Side-chain changes in a minibinder against an Rrf2 family transcriptional regulator

Target sequence: MRYSTRFSDAVHILAYIAVFSDTDSVTSDILAASIETNPTNVRKIMGLLRQHGLIRTVNGRPKPTLSRPVEDITLYDVFTSVQGDTRLIEVDEHTNPRCIIGANIQQALEKQYARLQEAAENEMRHVTLADILRSISSSAVNANPDDKELVKAFL

Starting binder, 65 residues: MRRIRAILRRLRHFERQLERAAAELRRSSDSAERRRERRAIGRLERVIIRLRLQLRRARRRRRRQ

Predicted structure:
Amino acid sequence: MRYSTRFSDAVHILAYIAVFSDTDSVTSDILAASIETNPTNVRKIMGLLRQHGLIRTVNGRPKPTLSRPVEDITLYDVFTSVQGDTRLIEVDEHTNPRCIIGANIQQALEKQYARLQEAAENEMRHVTLADILRSISSSAVNANPDDKELVKAFL
Amino acid sequence: MRRIRAILRRLRHFERQLERAAAELRRSSDSAERRRERRAIGRLERVIIRLRLQLRRARRRRRRQ
Repeated sequence: MRYSTRFSDAVHILAYIAVFSDTDSVTSDILAASIETNPTNVRKIMGLLRQHGLIRTVNGRPKPTLSRPVEDITLYDVFTSVQGDTRLIEVDEHTNPRCIIGANIQQALEKQYARLQEAAENEMRHVTLADILRSISSSAVNANPDDKELVKAFL
Repeated sequence: MRRIRAILRRLRHFERQLERAAAELRRSSDSAERRRERRAIGRLERVIIRLRLQLRRARRRRRRQ
């Protein structure tokens, strides 16, 4: 079983748009090349981002723009825009109702999983796209000090 | 104004090259060609970012003058 990378790909798309927003060449092919996925997957995610108000597009133009400043887009905004079922941990809903444990385990775990879900979502609310871009900038410079001037364009 | 227009012309030139490289990568199944296109895309992205920085600097200088 494979875990979905849709959330990661959405953050990647937004970061790319933030850096390259002034160009007429942020196409689904270019985004797909950067992510190493197919353009159909990119278009699907961009549709969700547009539907939830994170990007704007113009028909027939490969120039998506962010709808808000990078400081105002949180990981939570992205997560809830592109993740269909936002539950991080699922309770097994098929337990034996004739067993005293099986009849009662689901409710007990639901309470604990709700607490874990809230903690994760609260952390997502504190991480912005700007934070992600700063982290990308630091990593790029660490990998290649000659990029020190280049990353000034990121923010 | 001539400086800003020159930067924009260069940006459009490299943007077209980037679009072509990405389209070639999408269409290619040959591993050597795909590696070459990925490297070309990376080089083009760096050129475009440098030009965007030059454009930003040129626009700031115009505002001060």

The site on the regulator combines a hydrophobic surface (Tyr16, Val19, Phe20, Ile30, Ala33, Leu150, Ala153) with acidic residues (Asp22, Asp24, Asp29, Glu36, Asp147, Glu149). Binder helix 1 lies along the target from Thr23 to Pro39, while helix 2 mainly meets the regions around target Phe20 and Leu150. All structures and binding outcomes come from computed predictions, not measurements. Each mutant is made from and compared with the parent, the best design so far.

1. The complex bearing I41V, E45I and R56E is predicted to be far looser than the parent's. No reliable binding pose emerges. In the parent, binder Glu45 hydrogen-bonds to target Tyr16, binder Arg56 to the backbone of target Ala153, and binder Ile41 only grazes target Ala33. Losing either hydrogen bond could contribute.

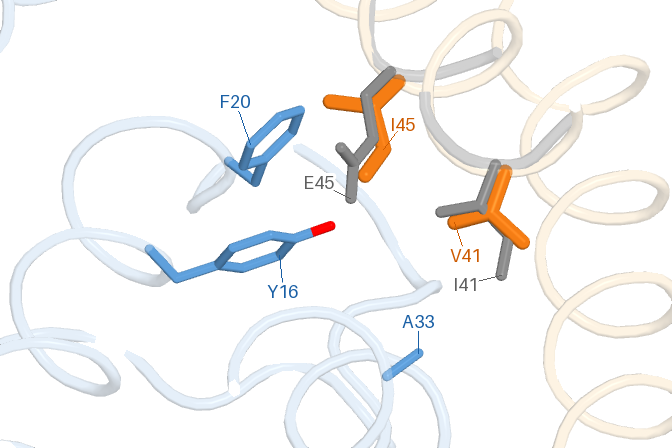
E45I and I41V overlaid on the parent's pose, with old side chains gray, new ones orange, and target Tyr16, Phe20 and Ala33 blue. Only one of the repeated predictions is pictured each time, with dashes for its possible hydrogen bonds; the discussion ignores those that don't recur across predictions.

2. If the binder takes on E19D, R46Q and R52H, its engagement is expected to be severely impaired. The mutant cannot be placed with confidence. The replaced arginines, 46 and 52, form salt bridges with target Asp147 and Asp22 respectively, so lost charge pairing is a plausible cause, although shortening binder Glu19 beside target Ser25 may also count.

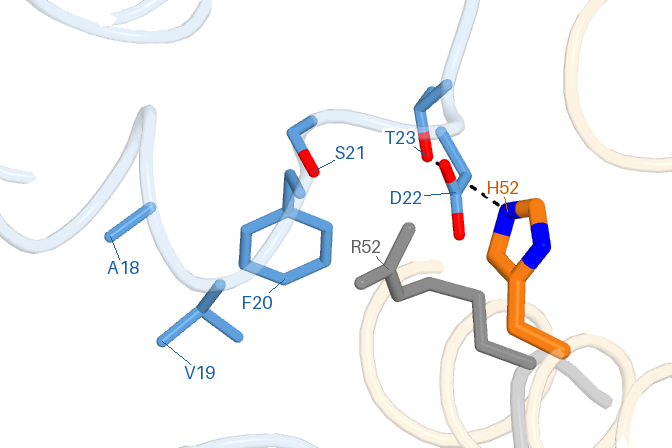
R52H near target Val19, Phe20, Asp22 and Thr23.

3. For E15D, R38T and E45W, the computed verdict is strongly detrimental. No dependable pose results. The binder's Asp15 keeps a negative charge that lay near target Asp24, its Thr38 cannot form a salt bridge with target Glu36, and its Trp45 may crowd target Tyr16. These effects cannot be separated.

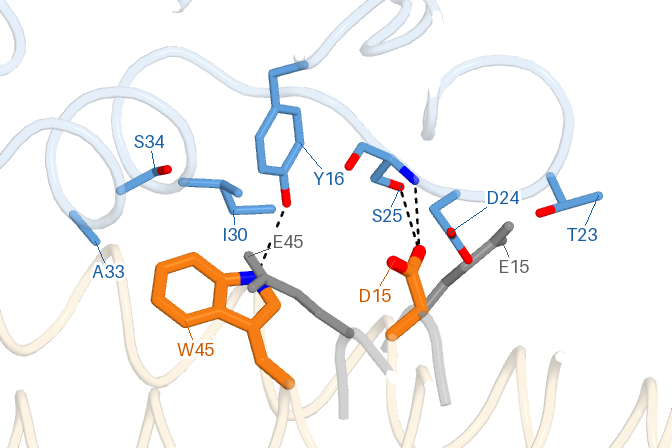
E15D and E45W near target Tyr16, Thr23, Asp24 and Ser25.

4. With E45R, the binder is predicted to bind far less tightly. This change alone leaves the pose uncertain. Binder Glu45 rests against target Tyr16 and Phe20 and can accept a hydrogen bond from the tyrosine hydroxyl. Arginine, longer and a donor, probably cannot reproduce that fit.

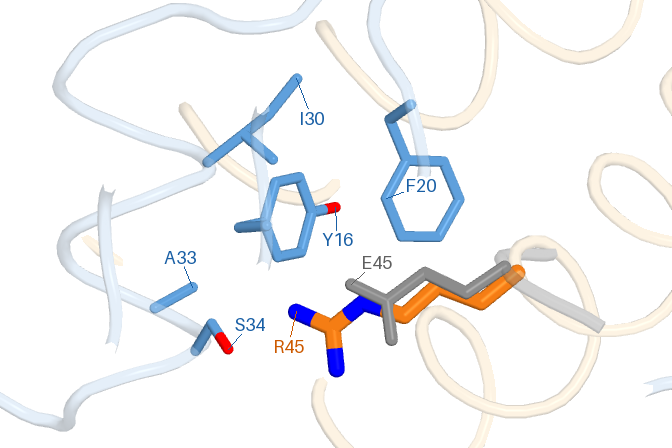
E45R overlaid on the parent's pose, near target Tyr16, Phe20 and Ile30.

5. The modelled interface for R38K rates about equal to the parent's. Lysine keeps the salt bridge with target Glu36, suggesting that either positive side chain serves here. The change is not kept.

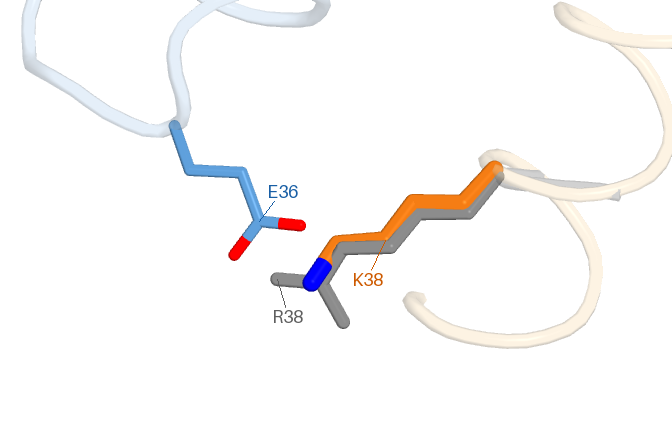
R38K beside target Glu36.

6. When I48Y and R57Q are applied, binding is expected to weaken. Binder Tyr48 stays against target Phe20 and adds packing and a hydrogen bond with target Thr23, but binder Gln57 loses the salt bridge to target Glu149. That loss may outweigh the gain, or the larger ring may fit less well.

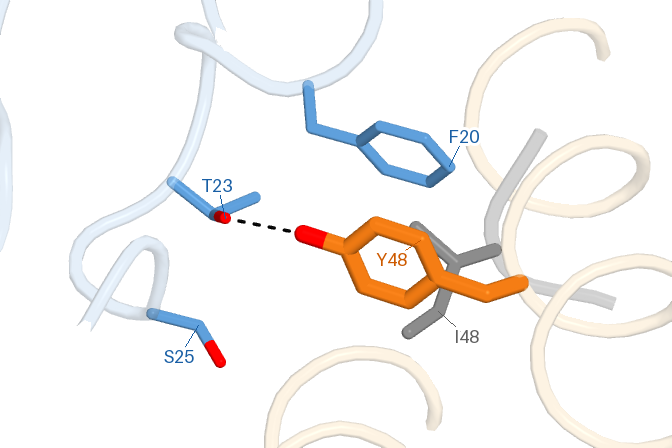
I48Y near target Phe20, Thr23 and Ser25.

7. The complex bearing L18Q is modelled as looser than the parent's. Glutamine still meets target Ile30, but binder Glu45 loses its hold on target Tyr16, and binder Ile49 leaves target Val19. A polar amide on this hydrophobic surface may unsettle the neighboring contacts.

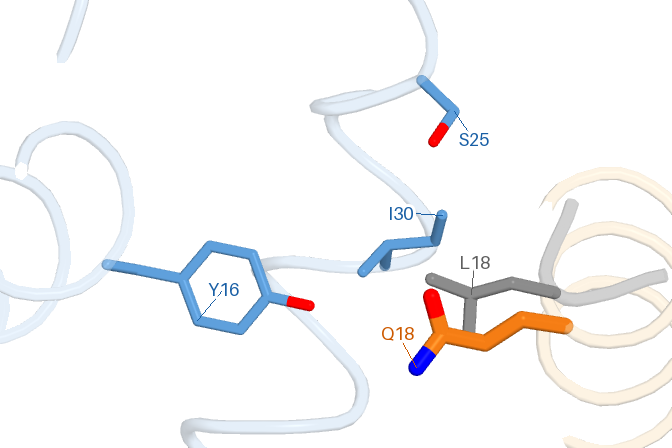
L18Q near target Tyr16, Ser25 and Ile30.

8. If the binder takes on R56I, its predicted engagement is roughly preserved. The hydrogen bond and packing with target Ala153 disappear, while binder Glu15 gains packing and a backbone hydrogen bond at target Asp24. The lost contacts seem either dispensable or offset. The starting design remains the parent.

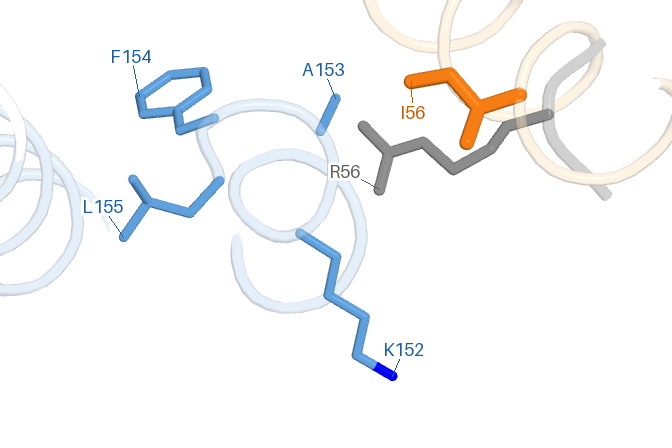
R56I near target Lys152, Ala153 and Phe154.

9. For R26N, the computed verdict is beneficial. Binder Arg26 lies against target Asp29 and Pro39 and pairs with the aspartate's charge, whereas asparagine hydrogen-bonds to that aspartate's backbone. New salt bridges join binder Arg34 to target Glu36 and binder Arg56 to target Asp22, so the shorter side chain may let the helices settle more favorably. This mutant becomes the parent.

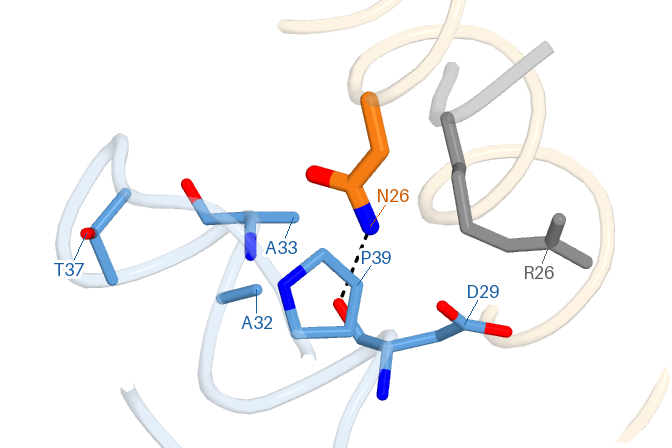
R26N near target Asp29, Ala33 and Pro39.

10. With L25V and R56H, the binder is predicted to bind less tightly. Valine still touches target Ala33, but histidine keeps neither the salt bridge to target Asp22 nor the hydrogen bond to target Ala153. Binder Arg34 and Leu53 also lose contacts. Arginine at 56 may matter more now that it has a charge partner, though valine could share the blame.

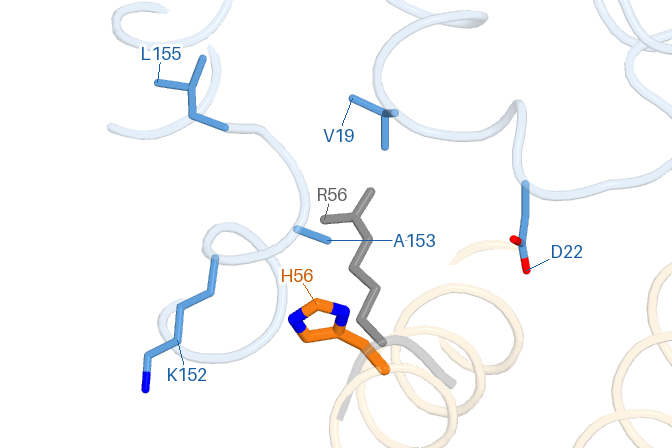
R56H near target Asp22, Lys152 and Ala153.

11. The modelled interface for A22P and L25F rates far below the parent's. No trustworthy pose is found. In the parent, binder Ala22 and Leu25 sit against target Ile30 and Ala33 respectively. Proline lacks the backbone amide hydrogen that a helix needs and probably distorts helix 1, but this pair does not isolate it.

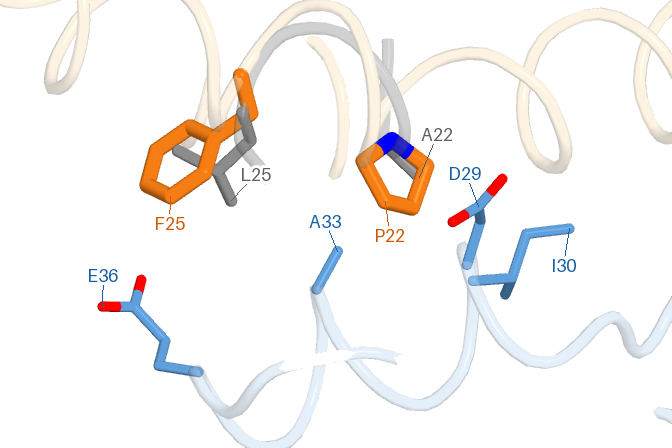
A22P and L25F overlaid on the parent's pose, near target Ile30, Ala33 and Glu36.

12. When E15A and L18F are applied, binding is expected to weaken. Alanine gives up the glutamate's packing on target Thr23 and only brushes target Ser25. Phenylalanine retains target Ile30 and reaches target Tyr16, yet binder Arg56 loses its salt bridge. Either lost packing at 15 or excess bulk at 18 could be responsible.

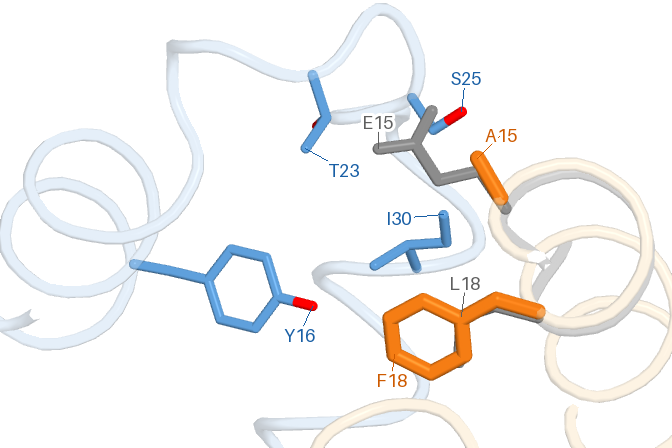
E15A and L18F near target Tyr16, Thr23, Ser25 and Ile30.

13. The complex bearing R46Q is predicted to be far looser than the parent's. Glutamine still lies against target Leu150, but the salt bridge with target Asp147 is gone. This points to the charge as the important feature, and it may partly explain mutant 2.

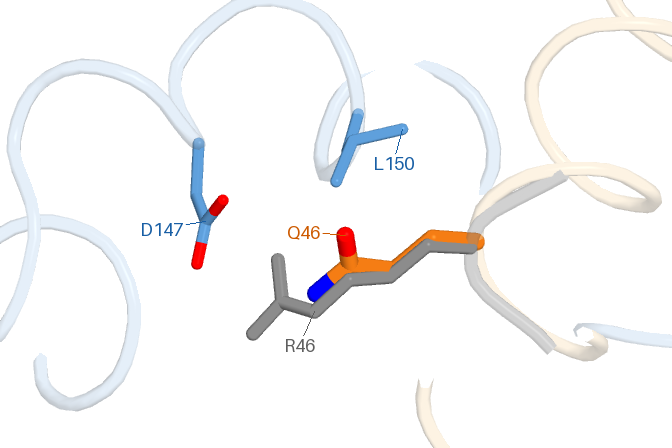
R46Q beside target Asp147 and Leu150.

14. If the binder takes on R46K, its engagement is expected to be about the same. Lysine maintains both the salt bridge with target Asp147 and the packing on target Leu150. Set against glutamine, this supports a need for positive charge rather than for arginine itself. The parent keeps Arg46.

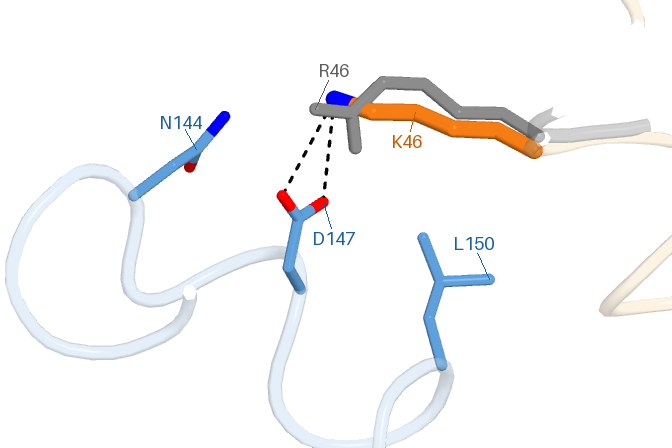
R46K near target Asn144, Asp147 and Leu150.

15. For L25F and I49L, the computed verdict is favorable. Binder Phe25 extends its contact from target Ala33 to Glu36, while binder Leu49 stays on target Phe20 and trades target Leu150 for Ala153. Better packing may outweigh the loss of binder Arg34's salt bridge, though neither change can be credited alone. Phenylalanine's acceptance here further implicates proline in mutant 11. Both changes carry forward.

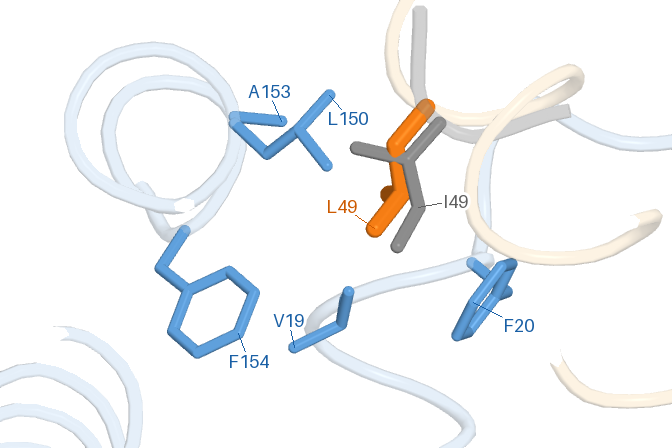
I49L near target Val19, Phe20, Leu150 and Ala153.

16. With F25S, the binder is predicted to bind less tightly. Serine makes no lasting contact where the ring covered target Ala33 and Glu36. The position seems to need nonpolar bulk to reach the target.

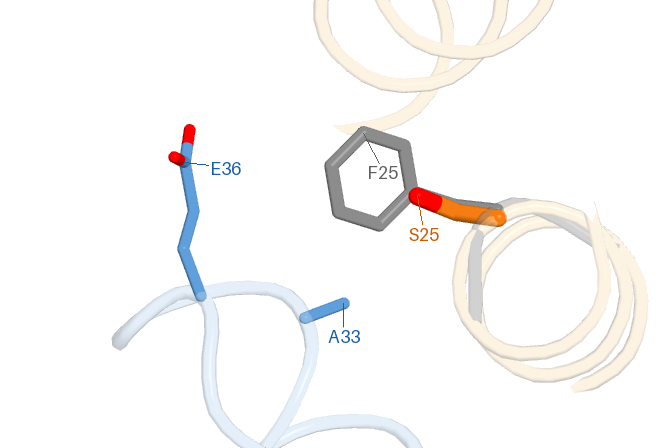
F25S beside target Ala33 and Glu36.

17. The modelled interface for E19L, A23R and R52A rates above the parent's. Binder Leu19 leaves target Ser25 and Thr27 and lies on target Asp29 and Ile30. Binder Arg23 forms a salt bridge with that aspartate, which alanine scarcely reached. Binder Ala52 forfeits the salt bridge to target Asp22 and the hydrogen bond to the backbone of target Val19. Removing an acid and adding a base near target Asp29 plausibly outweighs this loss, but the contributions are unresolved. All three changes enter the parent.

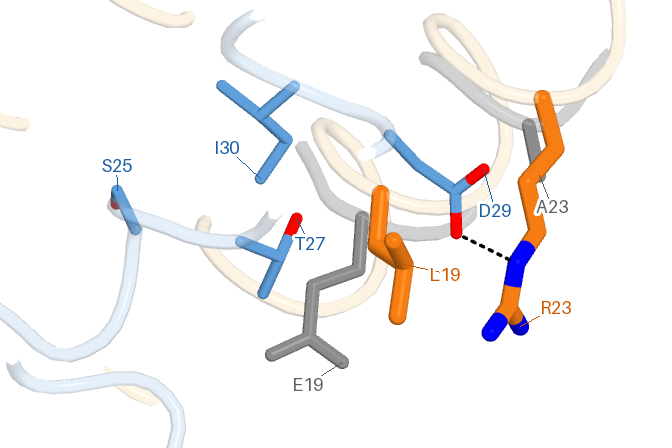
E19L and A23R near target Ser25, Thr27, Asp29 and Ile30.

18. When E15P, N26V and R38Q are applied, binding is expected to weaken greatly. The binder has no well-defined placement. In the parent, its Glu15 hydrogen-bonds to the target backbone at Asp24, its Asn26 does so at target Asp29 and Ala33, and its Arg38 pairs with target Glu36. The replacements probably forfeit these links, and proline may also bend helix 1.

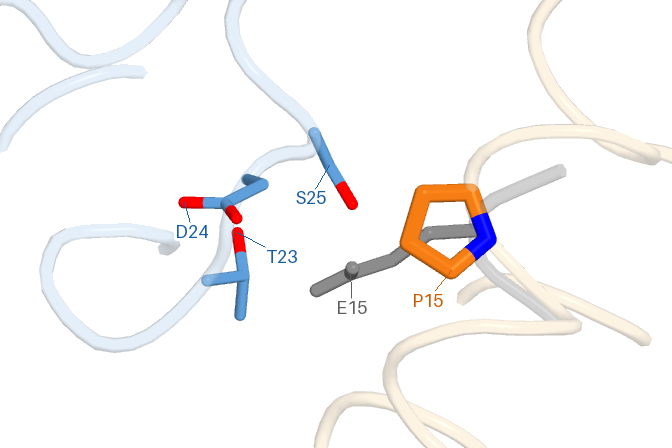
E15P overlaid on the parent's pose, near target Thr23, Asp24 and Ser25.

The best design is mutant 17, which carries E19L, A23R, L25F, R26N, I49L and R52A. It is predicted to bind far better than the starting design, and its interface is modelled with confidence.

Final binder: MRRIRAILRRLRHFERQLLRAAREFNRSSDSAERRRERRAIGRLERVILRLALQLRRARRRRRRQ

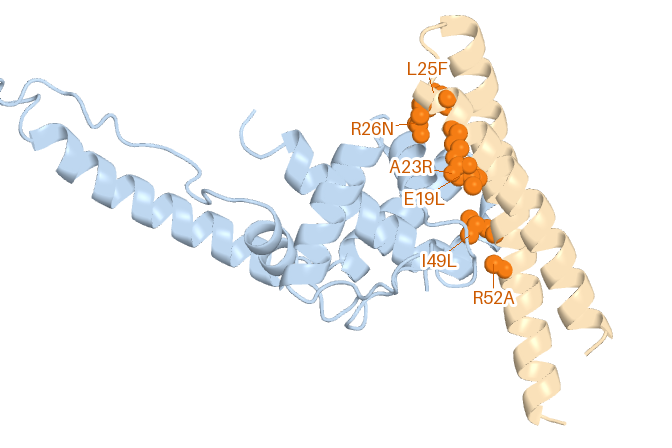
The final complex, with the target pale blue, the binder pale orange and side chains that differ from the start as orange spheres.

The predictions favor a binder that covers this target's hydrophobic surface with well-fitted nonpolar side chains. Binder Leu18, Leu19 and Ala22 meet target Ile30, binder Phe25 covers target Ala33, binder Ile48 and Leu49 meet target Phe20, and binder Leu53 lies on target Leu150 and Ala153. Among polar contacts, they favor glutamate at binder position 45, bonded to target Tyr16, and asparagine over arginine at 26, bonded to the target backbone.

They also favor positive charges opposite the target's acids. The clearest case is binder position 46, where arginine or lysine pairs with target Asp147. Either residue also serves at 38, opposite target Glu36. Binder arginines 23, 56 and 57 pair with target Asp29, Asp22 and Glu149 respectively, although the value of each bridge is not isolated.

The predictions disfavor a neutral glutamine at binder position 46, a charge reversal at 45, and polar replacements at 18 or 25. Proline within helix 1 is probably best avoided too, though it appears only alongside other changes.